Interviewer: We have a 78-residue minibinder and its target, a DUF2935 domain-containing protein from Bacillus taeanensis.

The target is: MWMEEISKRVSAWEEHAFWLEILENHAHYIHAHLSSSETKWIQTAKQYIEAFSRMRRQLQMVNSSLPFKSKKMISFAQESYPVVFGYYRFEGHLQHLIIQNLVSLNLSPTYLNGTLSENAEYLRILSFAMYGKAPPEL

The starting design is: MSLAEETDKVLKKSFDAVDKLKAALESGDKKEKKEALEEGYKVAEELIEQAKKDPSNRDKLKIELKVLLVFIRKVENS

The predicted pose of the binder on its target:
């Protein structure tokens, strides 16, 4: 029963729901670990948290059974892509600044390597979803 | 080694295990899938144990575990 659910292909809705939760948590973690003196970066992190939260609320209003090729799921992916791409670049920029000792952020570059890779995975999924395609499984 | 260093190593193992699972999905090779799954299961147990040992990093470890389990499931279903 639940093993059969595990074996099912992941729906478009499920991909977005999962990865948006992951990215929102990445943004929360950055926000929580920026020194209070980093007011600009704190504000930017807050803006991404709110953007991902809004995207997740919008997703909750979408029929979870819609296929990747549906107009609704394509439109959702197209609207999500620039936000996720901007976040990916923001997180990459912060990692660069940590390495140069130009930002006070209590997260290791090793941790950020992993989260950047996870952000990039959602970008890969979106690059297919915005054209009505499921990401390649093989 | 410190508790924080142990956590960083387990997280790195998980990032590497996810990369292995992704590579196995891309190649479609049955042997690579089997090897990536075996490593994935082992690291999943390590993440669970590390979250118990290091409560201050529990949320970070649990988020990474969710990601690892997604890729394990994708390989299992491929």
């Amino acid at each position: 029963m639940w093993m059969e659910e595990i074996s099912k292909r992941v729906s478009a809705w499920e991909e977005h729901a999962f990865w948006l939760e992951i990215l929102e948590n990445h943004a929360h973690y950055i926000h929580a670990h920026l020194s209070s003196s980093e007011t600009k970066w704190i504000q930017t992190a807050k803006q991404y948290i709110e953007a991902f939260s809004r995207m997740r609320r919008q997703l909750q209003m979408v029929n979870s059974s819609l296929p990747f090729k549906s107009k609704k799921m394509i439109s959702f992916a197209q609207e999500s892509y620039p936000v996720v791409f901007g976040y990916y670049r923001f997180e990459g920029h912060l990692q660069h600044l940590i390495i140069q000792n130009l930002v006070s952020l209590n997260l290791s570059p090793t941790y950020l390597n992993g989260t950047l890779s996870e952000n990039a995975e959602y970008l890969r999924i979106l690059s297919f979803a915005m054209y009505g395609k499921a990401p390649p499984e093989l | 080694m410190s508790l924080a260093e142990e956590t960083d190593k387990v997280l790195k193992k998980s990032f590497d295990a996810v990369d292995k699972l992704k590579a196995a999905l891309e190649s479609g090779d049955k042997k690579e899938k089997k090897e990536a799954l075996e490593e994935g299961y082992k690291v999943a147990e390590e993440l669970i144990e590390q979250a118990k040992k290091d409560p201050s990093n529990r949320d970070k470890l649990k988020i990474e575990l969710k990601v690892l389990l997604v890729f394990i499931r994708k390989v299992e279903n491929s």

How does it sit?

Designer: Structures and outcomes here are all computed, not measured. The binder's third helix lays Ile63, Val67, Val70 and Phe71 across the target's Phe18, Trp19 and Ile22. From its first helix, Phe15 rests on target Tyr111 and Gly114. Binder Lys22 and Lys66 form salt bridges with target Glu121 and Glu21, respectively.

Interviewer: How would the binder mutation V70K change the interaction?

Designer: It is predicted to strengthen it greatly. Valine touches target Phe18; lysine keeps that contact, adds target Trp19 and forms a salt bridge with target Glu15. Its long stem and charged tip seem to suit aromatic rings beside an acid. This becomes the parent sequence.

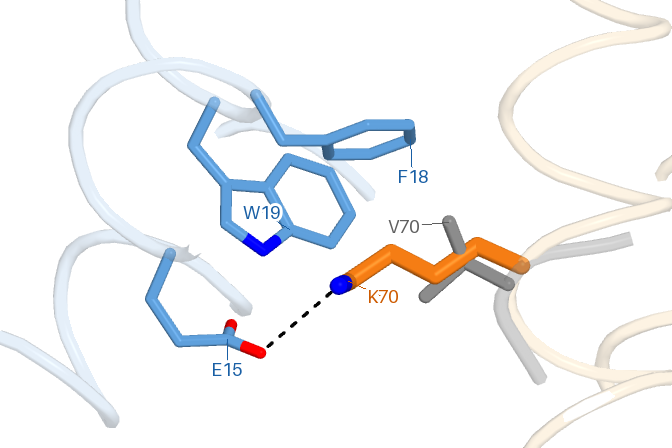
V70K, with the old side chain gray, the new one orange, and target Glu15, Phe18 and Trp19 blue. These views use one predicted model apiece and draw its polar contacts as dashes; some don't hold up in repeat predictions, and the text doesn't count them.

Interviewer: Does F71I weaken or strengthen the grip?

Designer: It weakens the predicted grip sharply. Phenylalanine lies against target Trp19 and Glu121, whereas isoleucine leaves the binder without a reliable placement. A shorter, branched side chain probably cannot replace the flat ring.

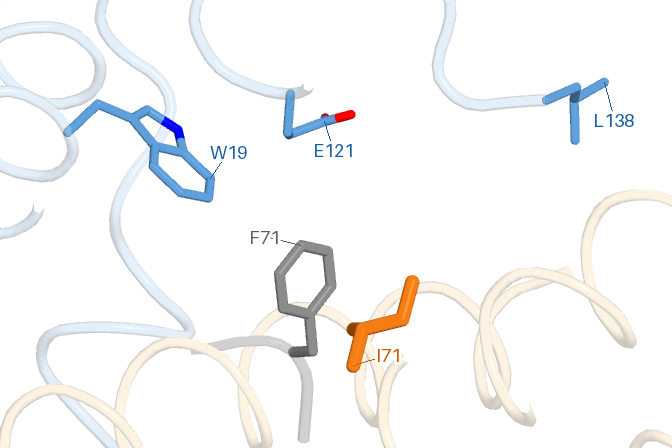
F71I beside target Trp19, Glu121 and Leu138.

Interviewer: If I introduce F15E, does binding go down?

Designer: Yes, predicted binding drops steeply. The contacts with target Tyr111 and Gly114 disappear, and the binder sits differently. Glycine's lack of a side chain likely leaves a surface better covered by a ring than a charge.

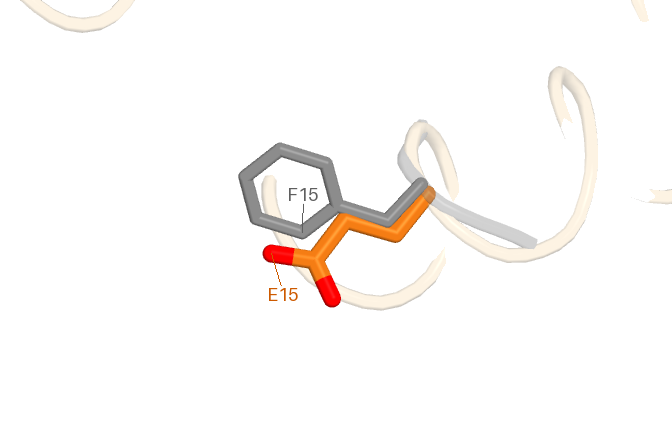
F15E, with the earlier binder overlaid on the variant's pose.

Interviewer: Is complex formation favoured or disfavoured by K22Y?

Designer: Strongly disfavoured, in the prediction. Lysine pairs with target Glu121 and touches target Leu138. With tyrosine no convincing arrangement emerges, perhaps because it removes the charge while adding bulk.

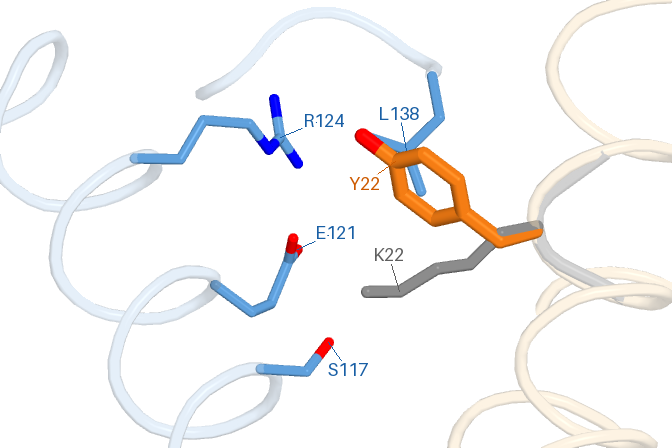
K22Y overlaid on the earlier pose, near target Ser117, Glu121, Arg124 and Leu138.

Interviewer: Tell me whether V67Y raises binding.

Designer: It doesn't; computed binding is far lower. Valine nestles among target Phe18, Trp19, Ile22 and Glu118. Tyrosine is probably too large for that space, and the binder's position becomes uncertain.

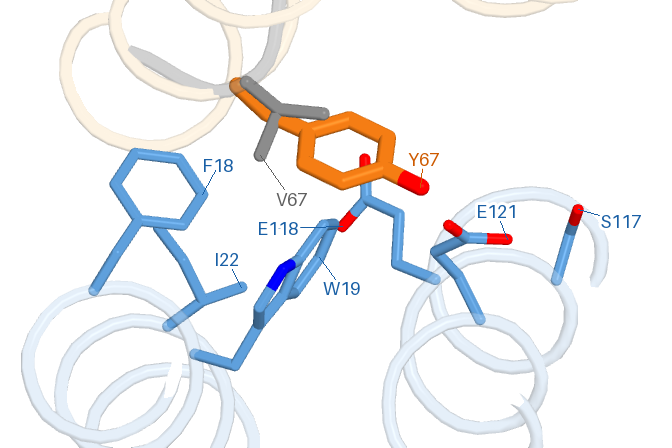
V67Y overlaid on the earlier pose, among target Phe18, Trp19, Ile22 and Glu118.

Interviewer: Suppose I introduce K70L. What happens to binding?

Designer: Predicted binding decreases greatly. Leucine still meets target Phe18 and Trp19 but cannot pair with target Glu15, and binder Lys22 loses its salt bridge too. This suggests that covering the rings is insufficient without the charge.

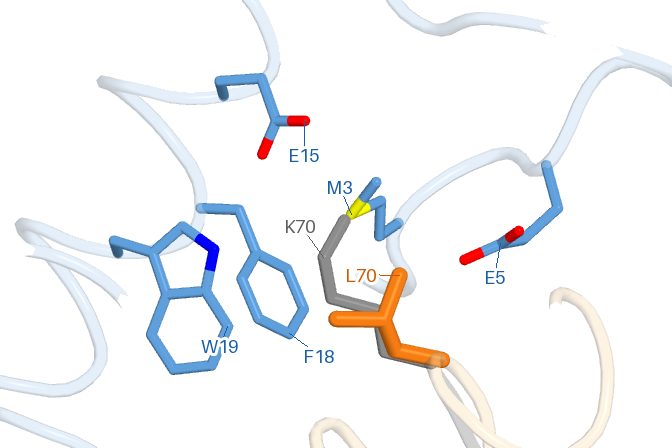
K70L beside target Glu15, Phe18 and Trp19.

Interviewer: How would V67N change the interaction?

Designer: It would be expected to weaken it severely. Asparagine keeps none of valine's contacts, and the binder adopts another pose. It is close to valine in size, so polarity is the likely problem.

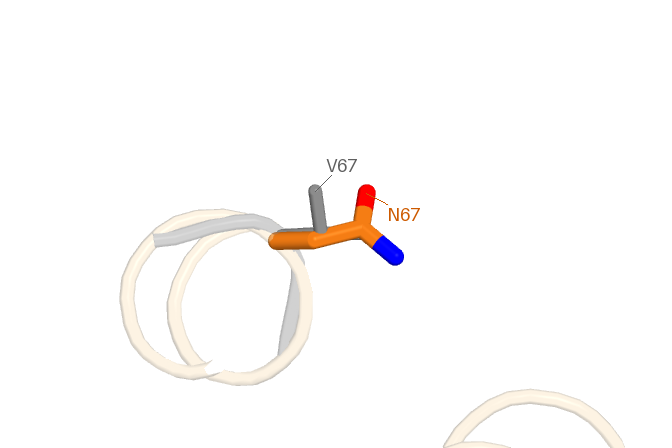
V67N, with the earlier binder overlaid on the variant's pose.

Interviewer: Does I63N loosen or tighten the hold?

Designer: It loosens the modelled hold greatly. Isoleucine leans on target Ile22 and Asn25; asparagine finds no lasting partner, and the binder shifts. Hydrophobic packing here apparently helps seat the helix.

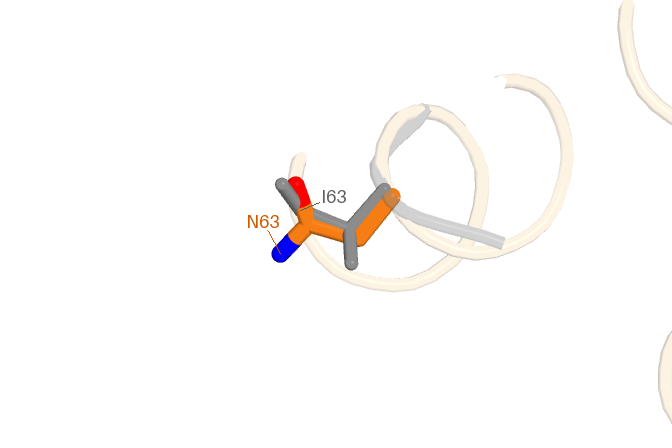
I63N, with the earlier binder superimposed on the variant's pose.

Interviewer: So with K66G, does binding go down?

Designer: Yes, predicted binding drops. Glycine gives up the salt bridge to target Glu21 and only grazes target Phe18, which lysine lies against. Its flexibility may also unsettle the helix.

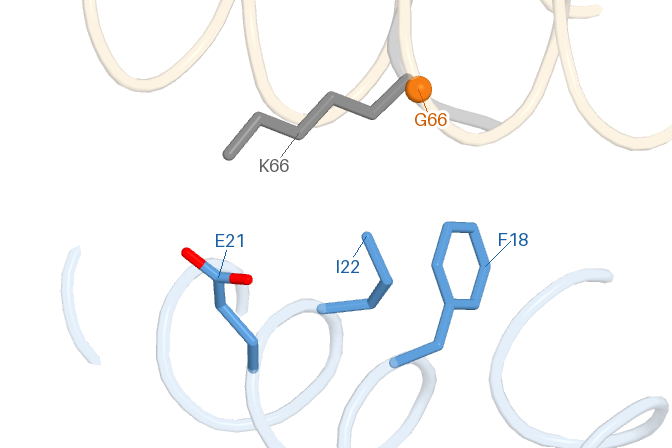
K66G beside target Phe18, Glu21 and Ile22.

Interviewer: Does K60F favour or disfavour the complex?

Designer: Neither; predicted formation is about the same. Lysine touches target Tyr29 and Tyr111, while phenylalanine touches target His28 and Tyr29, possibly an even trade. The parent sequence stays.

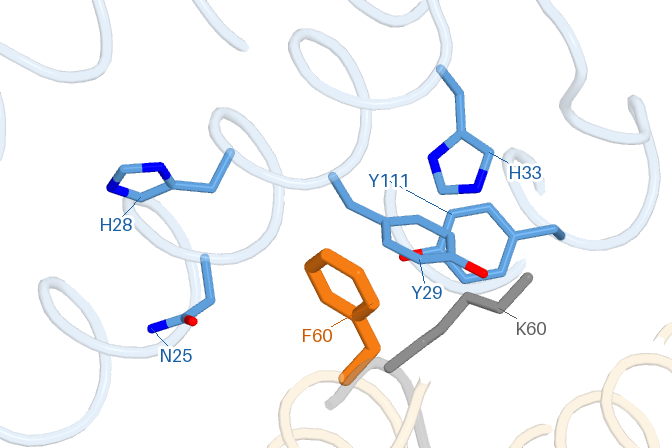
K60F near target His28, Tyr29 and Tyr111.

Interviewer: Does K22R raise binding?

Designer: No, it lowers predicted binding. Arginine keeps the positive charge but hydrogen-bonds to target Ser117 instead of pairing with target Glu121. Side-chain geometry seems to matter alongside charge.

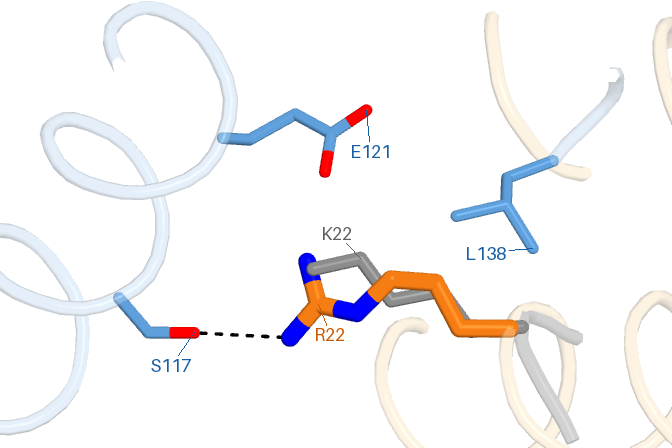
K22R beside target Ser117, Glu121 and Leu138.

Interviewer: And what happens if I introduce K22L?

Designer: Computed binding decreases. Leucine only brushes target Leu138 and cannot form the salt bridge. New hydrogen bonds from binder Lys60 apparently fail to compensate.

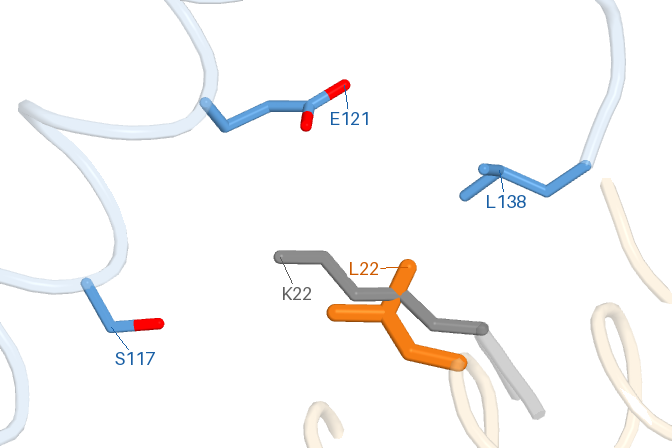
K22L beside target Ser117, Glu121 and Leu138.

Interviewer: How would K66Y affect the interaction?

Designer: The prediction is a much weaker one. Lysine both covers target Phe18 and pairs with target Glu21. Losing that pairing may contribute, but this design has no dependable pose to explain why it fares worse than glycine.

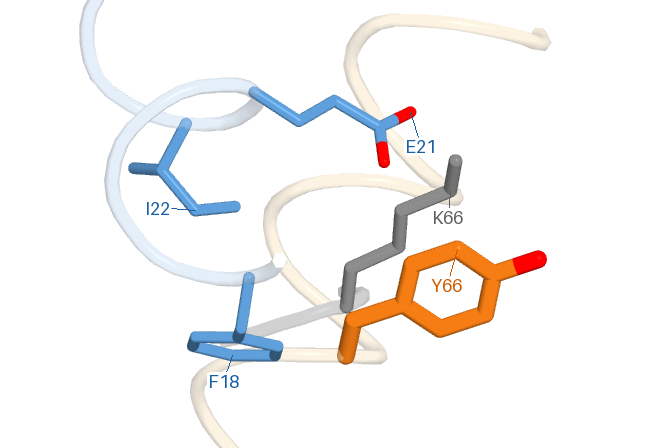
K66Y near target Phe18, Glu21 and Ile22.

Interviewer: Does E64L weaken or strengthen the grip?

Designer: It weakens the predicted grip greatly, leaving no clear placement. Glutamate sits near the like-charged target Glu118, but it also hydrogen-bonds to target His26. Leucine cannot make that bond, which may outweigh any relief from repulsion.

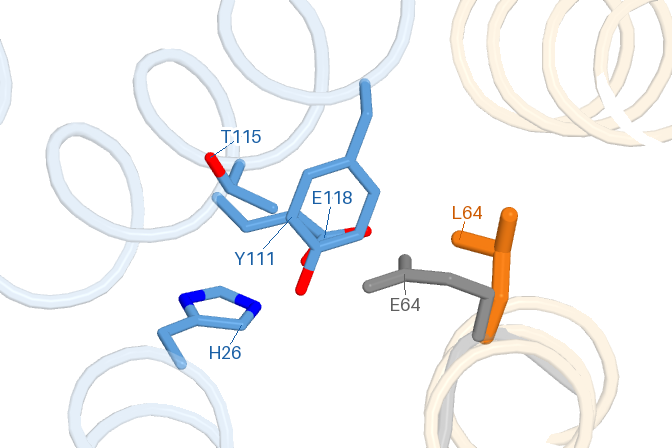
E64L overlaid on the earlier pose, near target His26, Tyr111, Thr115 and Glu118.

Interviewer: If I introduce E46L, does binding fall?

Designer: No, predicted binding holds about steady. This position is on the binder's second helix, and neither residue makes lasting contact with the target. The mutation is not kept.

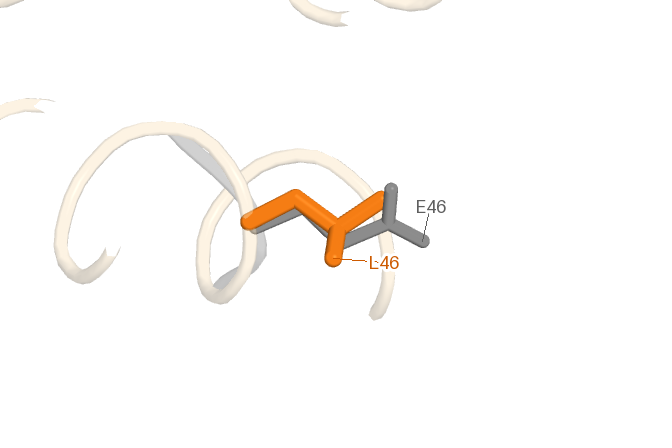
E46L, with no target residue close enough to draw.

Interviewer: Is the complex favoured or disfavoured by E64N?

Designer: Disfavoured, as modelled. Asparagine is polar but shorter, and the bond to target His26 is lost, as is binder Lys22's salt bridge. Glutamate's reach or charge seems to be needed.

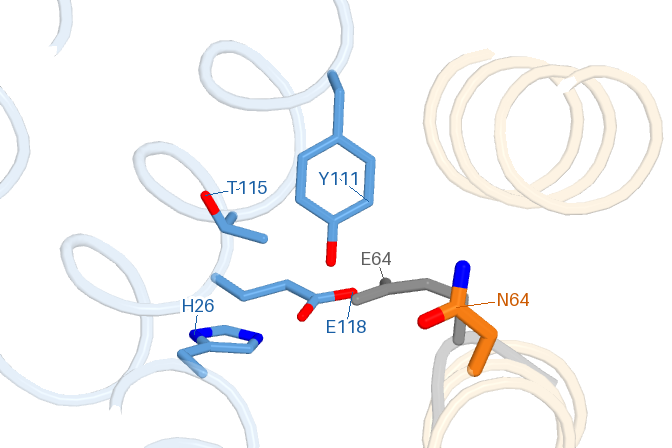
E64N near target His26, Tyr111, Thr115 and Glu118.

Interviewer: Say whether K60M raises binding.

Designer: It does, in the prediction. Methionine lies against target Tyr29 and Tyr111 just as lysine does, and an uncharged, flexible chain plausibly suits those rings better. Binder Asp8 and Phe15 also gain contact with target Thr110, though Phe15 leaves target Tyr111. This becomes the parent sequence.

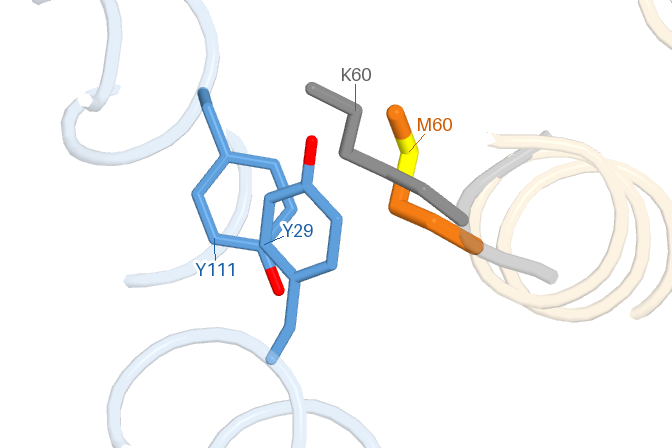
K60M beside target Tyr29 and Tyr111.

Interviewer: Suppose I add N57I. What happens to binding?

Designer: Predicted binding stays roughly put. This loop residue trades a hydrogen bond to target Tyr29 for a glancing touch, suggesting that the bond contributes little. The parent sequence stays.

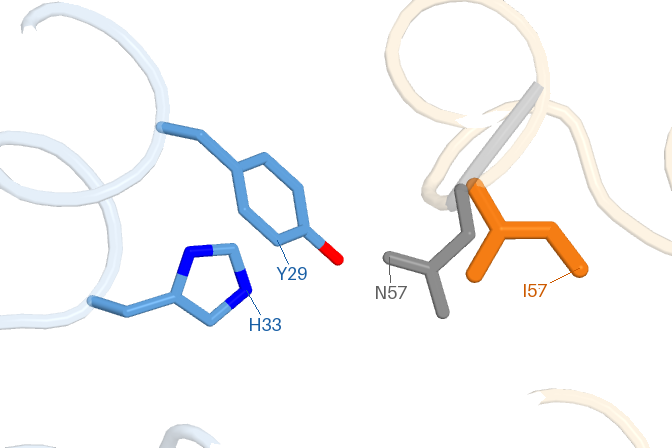
N57I near target Tyr29 and His33.

Interviewer: Which design comes out best overall?

Designer: V70K+K60M, which has a confidently modelled interface and is predicted to bind far better than the start.

Its sequence is: MSLAEETDKVLKKSFDAVDKLKAALESGDKKEKKEALEEGYKVAEELIEQAKKDPSNRDMLKIELKVLLKFIRKVENS

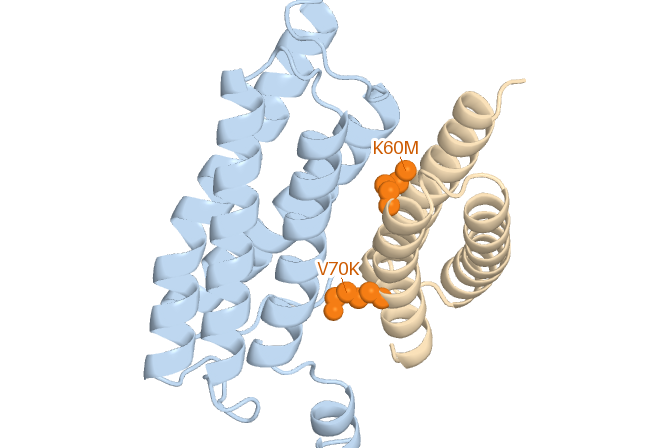
The final complex, with the target pale blue, the binder pale orange and the V70K+K60M side chains as orange spheres.

Interviewer: What does this target want from a binder?

Designer: The predictions favour a close hydrophobic fit over target Phe18, Trp19 and Ile22, supplied by the binder's Ile63, compact Val67 and aromatic Phe71. They also favour binder Phe15 over target Gly114, and Met60 against the target's two tyrosines.

Around that core, they favour binder lysines at 22, 66 and 70, paired with target Glu121, Glu21 and Glu15, respectively, and binder Glu64 reaching target His26. Binder positions 46 and 57 tolerate the substitutions tried.

On the binder, they argue against polar replacements at 15, 63 and 67, a bulky ring at 67, losing the ring at 71, and replacing Glu64 or those three lysines, even with arginine at 22.